Side-chain choices in a minibinder against a Pseudotevenvirus tail fiber protein

The starting design is a 65-residue minibinder that lays its second helix and third strand against a set of strands in a tail fiber protein from Pseudotevenvirus. Nothing here is measured in a laboratory: the structures are predicted, and each effect is judged from the computed interface.

The target, which may be one domain of the protein: MNKTAFIKTEETKVVRRALIPGDSVYINHSRSRGLKESFTVQSVAKDTQSGVPITVYVFASDTRTKTASTIIAKVGSGDAHMLISDSVYSVSIHSIDSRDVSAKDTAVVCDGDNVLSFALNTREKVERPVAIGDILKTERRTYQVEYIAKDGSLLCRMYSRKDKDAYQGMIVIDGVDRSLMSSLYTKVTFK

The starting design: MKKITEKELKEYLKKYGIEVKRRGKLYRIFFFKPLPKETEVEIFEYIIRFSRQNKVTVLFHFPYQ

Predicted structure:
Amino acid sequence: MNKTAFIKTEETKVVRRALIPGDSVYINHSRSRGLKESFTVQSVAKDTQSGVPITVYVFASDTRTKTASTIIAKVGSGDAHMLISDSVYSVSIHSIDSRDVSAKDTAVVCDGDNVLSFALNTREKVERPVAIGDILKTERRTYQVEYIAKDGSLLCRMYSRKDKDAYQGMIVIDGVDRSLMSSLYTKVTFK
Amino acid sequence: MKKITEKELKEYLKKYGIEVKRRGKLYRIFFFKPLPKETEVEIFEYIIRFSRQNKVTVLFHFPYQ
């Protein structure tokens, strides 16, 4: 019965995600004297201002309890980012960056839908068909896919990792040898 | 579907100077010269079909390389 081999691996991917309550950010605002300060997104709400849709963000300082402890930002639509801060004391926001360690190099941008978002480097599990040239490894051997047969079997060049990568010929990998399949560092399934 | 026998495999491969040596369920297939790509693919498919039908392991060797 014909089956197709799929390889499961991880890729680093840049995705955009809107700010949501609980997100940790660094904000450079008019009262931070050029230094970024740590805040948590307290709330996000849709609203209107003079008939124009806006999004209202409330940021709670992680460190301050009195002055500038809360920043209210009203964000209008547009590709160009414009942060509008409104509080008892007027505060301009100059930049917002993600505080999340996994995304600390991202910038917060307004993405045309009146929404503050940031670009994240994420690790995403990917499943795709095995291709000619793919490398599969075990502790003892390296296999390089040379040919994919009509029934989905993989004809692989085989190299000994224990013998200076000596070429040992080609072998068929068809998913039947459970010991071989479980020994692969990268998961391969036939389905 | 007709199962390919070891005898049929050896007869088929003999036409191309390809030798077969078996030890238990391991079949070692020795290619002693390069072949045209289309022919090589047909041979690969035949051997792979034999391997699947007989539930044996095949190992391809290319001593000329």

On the binder's helix 2, Val41 rests on target Tyr147, Phe44 covers target Tyr147, Leu155 and Met170, and Ile48 meets target Ala149. Binder Glu45 lies against target Tyr147, Ala149 and Lys150, hydrogen bonding to the tyrosine and to the lysine's backbone. Farther along, Arg52 forms a salt bridge with target Asp151 and a hydrogen bond to the backbone of target Met1.

On the binder's strand 3, Val58 touches target Val172, while Phe60 sits on target Leu155 and Met170 and pairs backbone to backbone with the methionine. Binder Phe62, in the following loop, leans on the same methionine. Each candidate is built on and compared with the template, meaning the best design so far.

The first candidate carries Glu45Gln in helix 2, and predicted affinity decreases sharply. Glutamine has nearly the shape of glutamate but replaces the charged carboxylate with a neutral amide, and the binder can no longer be placed on the target with confidence. This suggests that the hydrogen bonds to target Tyr147 and the Lys150 backbone need a strong, charged acceptor.

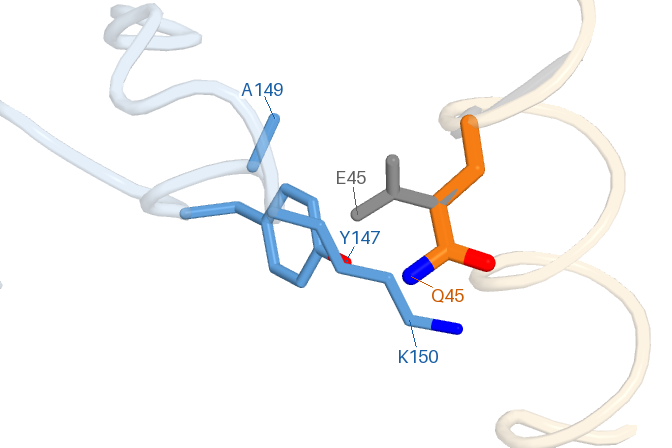
Glu45Gln laid onto the template's pose, with the old side chain in gray, the new one in orange, and target Tyr147, Ala149 and Lys150 in blue. Each close-up shows one of several predicted models, with close polar atoms joined by dashes; the discussion ignores those that don't recur across predictions.

Glu45Asp, at the same position, underperforms in silico, though less severely. Aspartate keeps the charge and the hydrogen bonds, but it is one carbon shorter and gives up the packing against target Tyr147 and Ala149. A new contact between binder Ile48 and target Leu155 does not compensate. Reach appears to matter alongside charge.

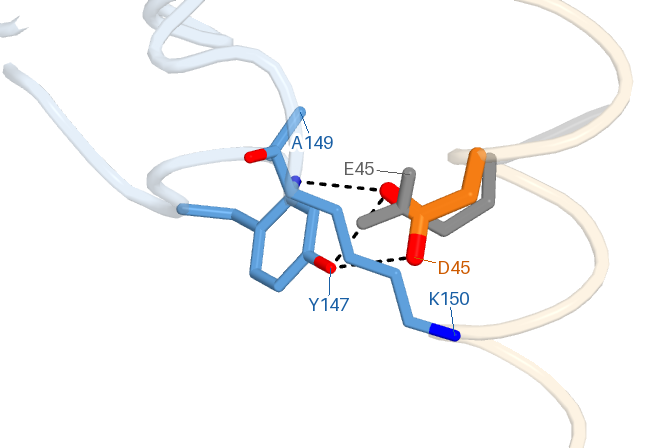
Glu45Asp beside target Tyr147, Ala149 and Lys150.

One helical turn along, Ile48Lys is predicted to be very damaging. Isoleucine offers a nonpolar surface to target Ala149, whereas the lysine variant has no reliable bound arrangement. A likely reason is the cost of drawing a charged amine out of water and into a largely nonpolar contact.

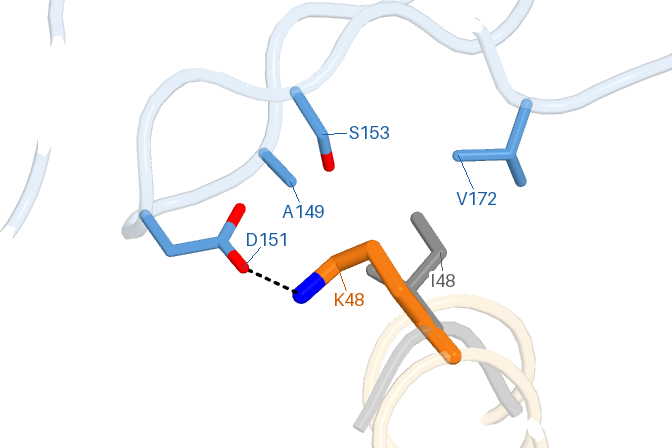
Ile48Lys with target Ala149, Asp151, Ser153 and Val172.

Val58Ile, in strand 3, is predicted to be tolerated, with no clear change. Valine sits against target Val172, while the larger isoleucine only grazes target Met170, Ile171 and Val172. The extra carbon seems to find nothing useful to fill, and the template keeps valine.

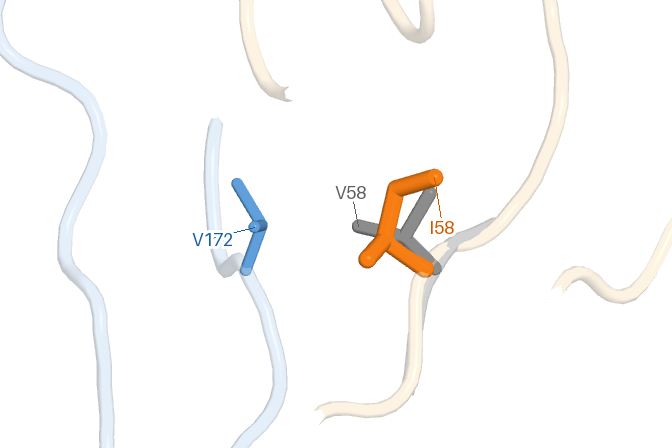
Val58Ile next to target Val172.

The next candidate combines Val41Ile and Ile48Met in helix 2 and is strongly disfavored by the calculation. The original residues touch target Tyr147 and Ala149, respectively. Both replacements are hydrophobic, yet no convincing complex emerges. This helix face may be sensitive to shape as well as polarity, although the loss cannot be assigned to either substitution.

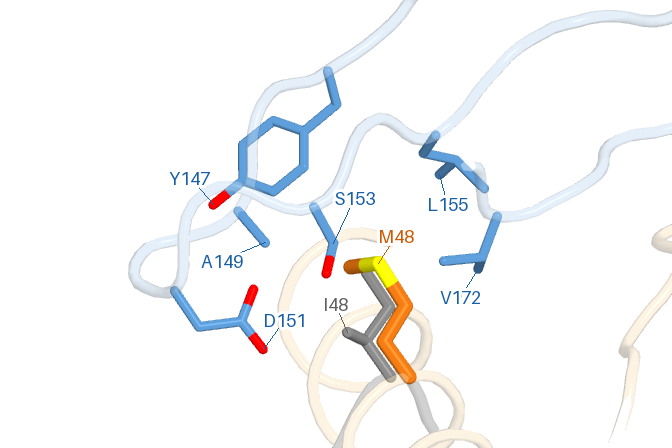
Ile48Met among target Tyr147, Ala149, Asp151, Ser153, Leu155 and Val172.

With Val41Trp and Arg52Phe together, predicted affinity decreases steeply. The first puts a bulky ring where a small side chain meets target Tyr147, and the second removes the group that bonds to target Asp151 and the Met1 backbone. The binder's placement becomes uncertain. Crowding, lost polar contacts or both could be responsible.

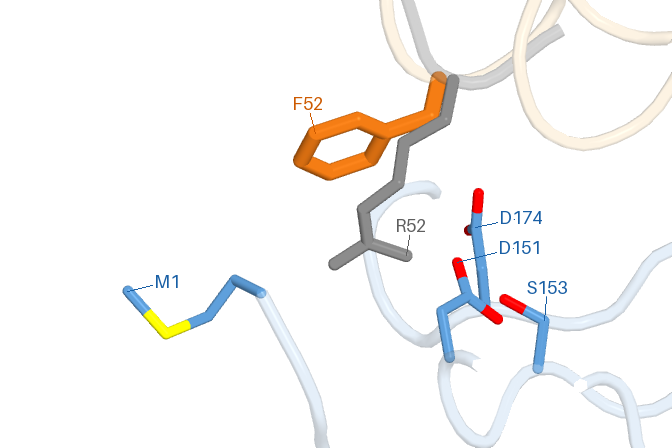
Arg52Phe with target Met1, Asp151, Ser153 and Asp174.

Leu59Arg in strand 3, paired with Phe62Ala in the loop, underperforms in silico by a wide margin. Leucine only brushes the target, whereas arginine lies against target Met158 and Ile171 but brings its positive charge near target Arg141. Alanine, meanwhile, loses the phenylalanine's contact with target Met170. Repulsion and lost packing are both plausible costs, and this pair does not separate them.

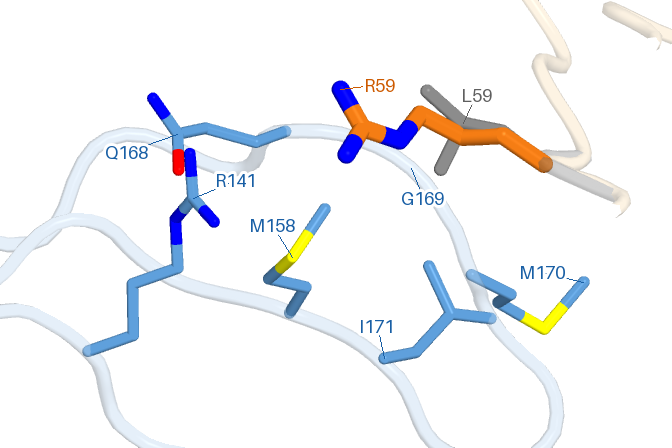
Leu59Arg with target Arg141, Met158 and the stretch from Gln168 to Ile171.

The combination of Lys10Arg in helix 1 and Thr57Lys in strand 3 is predicted to be advantageous. Binder position 10 has no lasting contact with the target before or after. Threonine 57 has none either, but the longer, positive lysine forms a salt bridge with target Asp177. That bridge is a plausible explanation, though neither substitution is tested alone. Both enter the template.

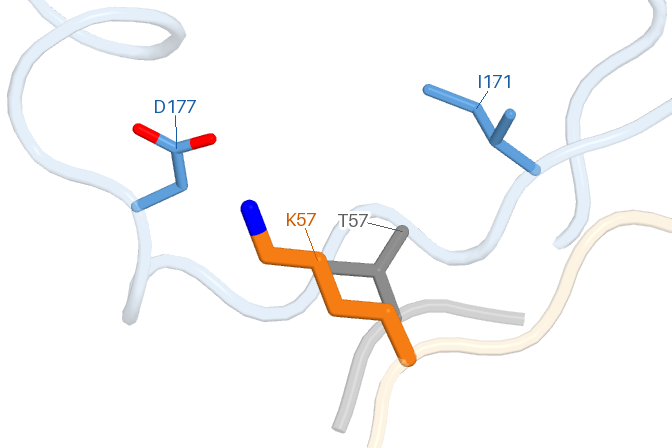
Thr57Lys near target Ile171 and Asp177.

Arg52Phe, now on its own, leaves predicted affinity about the same. In this template the helix 2 arginine forms salt bridges with target Asp151 and Asp174 and a hydrogen bond to target Ser153, while phenylalanine holds no steady contact. Such polar links may add little because water competes for them. The result casts suspicion on Val41Trp in the earlier pair, although the templates differ. Arginine stays.

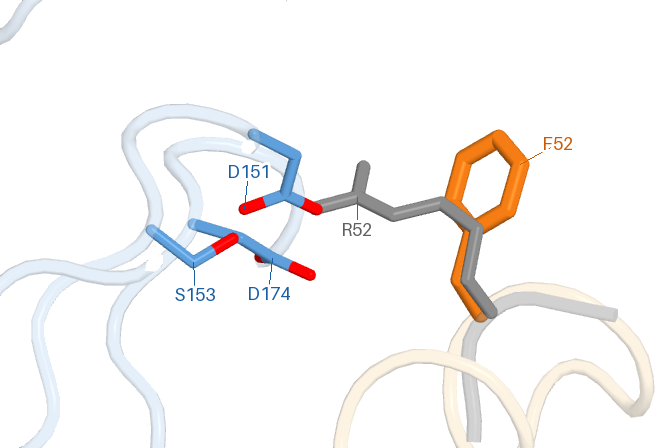
Arg52Phe beside target Asp151, Ser153 and Asp174.

A candidate bearing Glu45Ile and Ile48Tyr is heavily disfavored by the calculation. Isoleucine cannot make the glutamate's hydrogen bonds to target Tyr147 and Lys150. Tyrosine adds bulk at binder position 48, which in this template only skims target Ala149, Asp151, Ser153 and Val172. There is no trustworthy complex to inspect, but the earlier glutamine result suggests that losing the carboxylate could be enough.

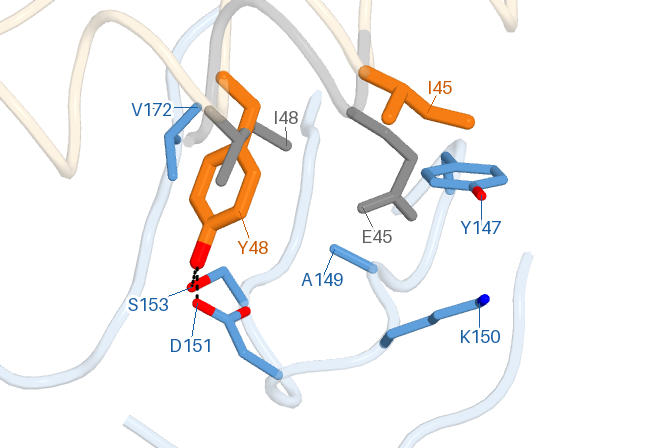
Glu45Ile and Ile48Tyr with target Tyr147, Ala149, Lys150, Asp151, Ser153 and Val172.

Phe60His, in strand 3, is predicted to be damaging. Histidine preserves the packing against target Leu155 and Met170 and the backbone pairing, and it even adds a hydrogen bond to the Met170 backbone. The contacts alone therefore do not explain the loss. Perhaps burying a polar ring against nonpolar side chains costs more than the new bond returns.

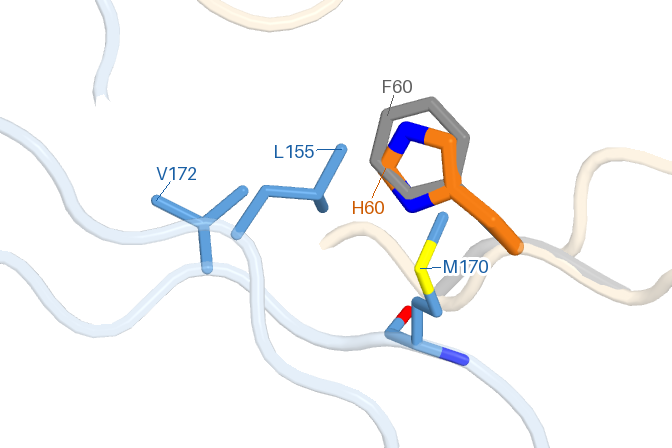
Phe60His with target Leu155, Met170 and Val172.

Back in helix 2, Glu45Ala makes predicted affinity decrease greatly. A methyl group can neither hydrogen bond to target Tyr147 and Lys150 nor span the surface that glutamate covers, and the calculation settles on no dependable docking. This again fits a need for both charge and length.

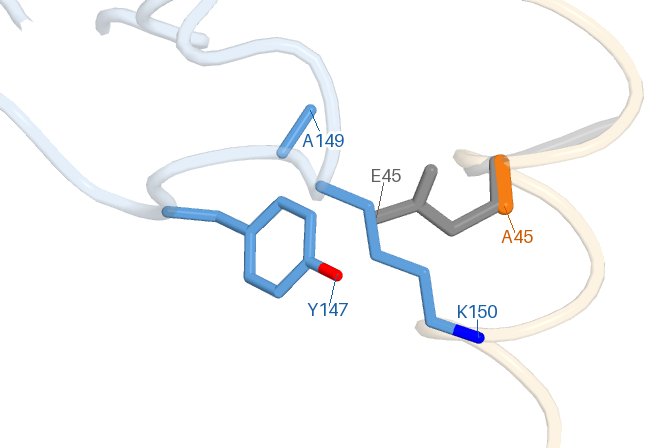
Glu45Ala laid onto the template's pose, with target Tyr147, Ala149 and Lys150.

Phe60Leu, in strand 3, outperforms the template in silico. Like phenylalanine, leucine rests on target Leu155 and Met170 and keeps the backbone pairing, and binder Ile48 now reaches target Tyr147. A smaller side chain that remains nonpolar may let the helix settle more snugly. Leu60 is carried forward.

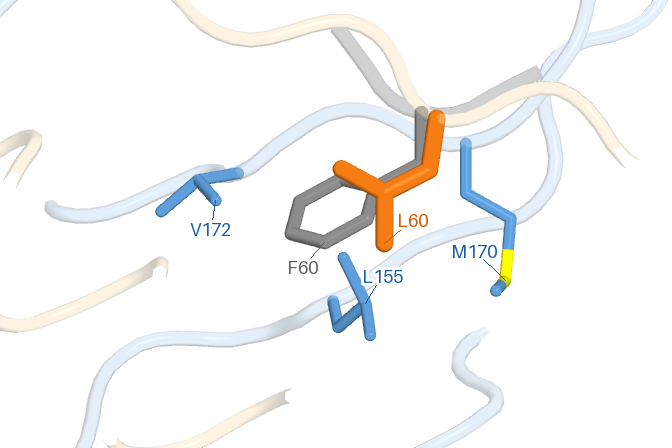
Phe60Leu with target Leu155, Met170 and Val172.

At the neighboring position, Leu59Tyr is disfavored by the calculation. Leucine in this template lies over target Gly169, whereas tyrosine leans on target Ile171, and binder Phe44 loses its contact with target Met170. The larger ring may shift the binder enough to loosen packing elsewhere, so leucine remains.

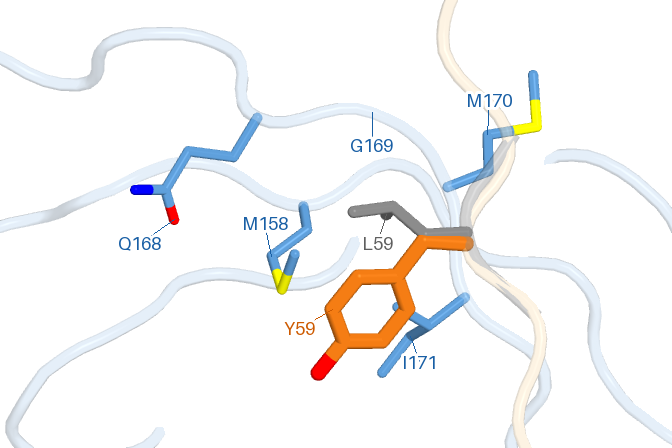
Leu59Tyr with target Met158 and the stretch from Gln168 to Ile171.

Gln65Asp, at the binder's C-terminus, is predicted to be tolerated without benefit. Glutamine makes only glancing contact with target Arg157, and aspartate makes no stable contact despite its complementary charge. A chain end may be too mobile to hold a salt bridge. The template is unchanged.

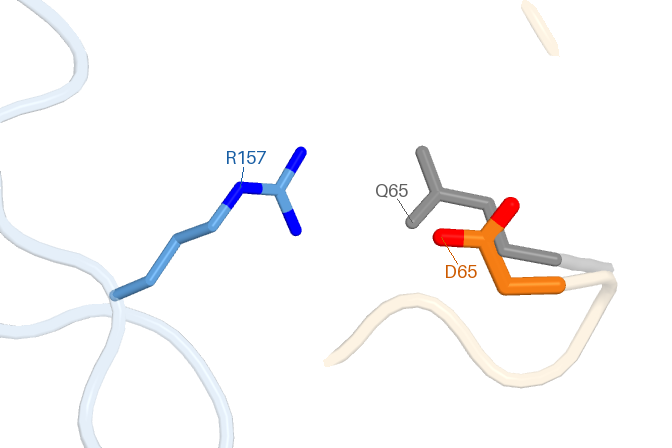
Gln65Asp and target Arg157.

The helix 2 substitution Glu45Leu underperforms severely in silico. Leucine has enough bulk that it might cover target Tyr147 and Ala149, but its side chain accepts no hydrogen bonds, and the binding mode is left unresolved. Nonpolar bulk apparently cannot stand in for the carboxylate.

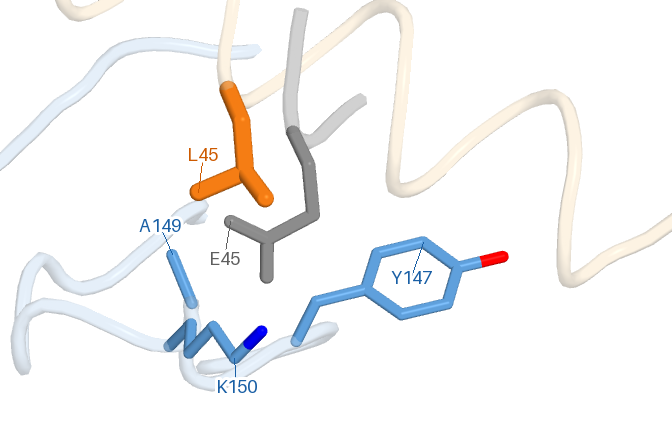
Glu45Leu beside target Tyr147, Ala149 and Lys150.

With Phe62His, in the loop after strand 3, predicted affinity increases. Histidine retains the ring's contact with target Met170 and adds a hydrogen bond to target Arg157. Its backbone also bonds to target Arg157 and Tyr167, and the backbone of binder Tyr64 engages that arginine too. The same exchange is disfavored at position 60, so the difference probably lies in the surroundings: here polar target side chains are within reach. His62 joins the template.

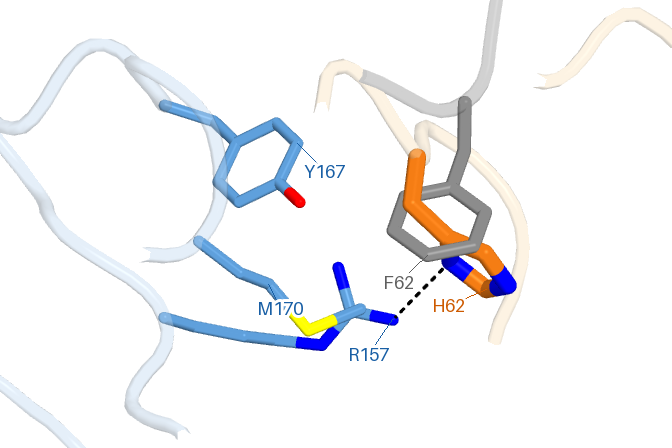
Phe62His with target Arg157, Tyr167 and Met170.

Leu60Asn, in strand 3, is predicted to be highly damaging. Asparagine resembles leucine in outline but would present an amide to target Leu155 and Met170, and the binder loses any well-defined placement. Together with the histidine result at this position, this suggests that the patch requires a nonpolar partner.

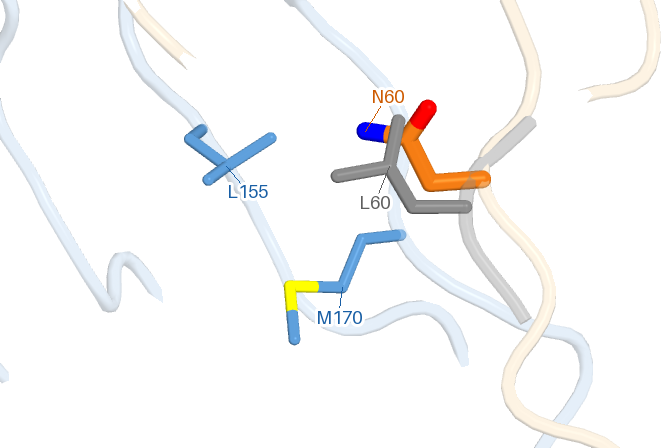
Leu60Asn with target Leu155 and Met170.

The best design overall carries Lys10Arg, Thr57Lys, Phe60Leu and Phe62His. It far outperforms the starting design in silico, and its interface is predicted with confidence.

Its sequence: MKKITEKELREYLKKYGIEVKRRGKLYRIFFFKPLPKETEVEIFEYIIRFSRQNKVKVLLHHPYQ

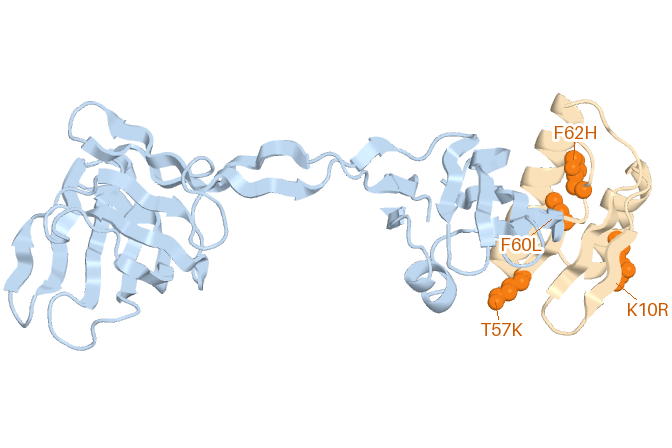
The whole final complex, with the target in pale blue, the binder in pale orange, and the side chains that differ from the start as orange spheres.

Against this target, the predictions favor a helix and a strand that together cover target Tyr147, Leu155 and Met170. The clearest preference is for glutamate at binder position 45, hydrogen bonded to target Tyr147 and the Lys150 backbone. Aspartate is a poorer substitute, and every uncharged replacement tried is far poorer. Around it, binder Val41, Phe44 and Ile48 supply nonpolar packing, although Phe44 is never varied. Binder position 60 pairs with the backbone of target Met170 and does best with a nonpolar side chain, leucine ahead of phenylalanine.

Toward the edges, the predictions favor polar groups with a partner in reach: histidine at binder position 62 by target Arg157 and Tyr167, and probably lysine at 57 opposite target Asp177. Binder positions 52, 58 and 65 accept the single substitutions tried without gain. The calculation argues against lysine at 48, polar side chains at 60 and tyrosine at 59. Less certainly, since these occur only in paired substitutions, it also discourages larger or reshaped side chains at 41 and 48, a positive charge at 59 near target Arg141, and removal of the ring at 62.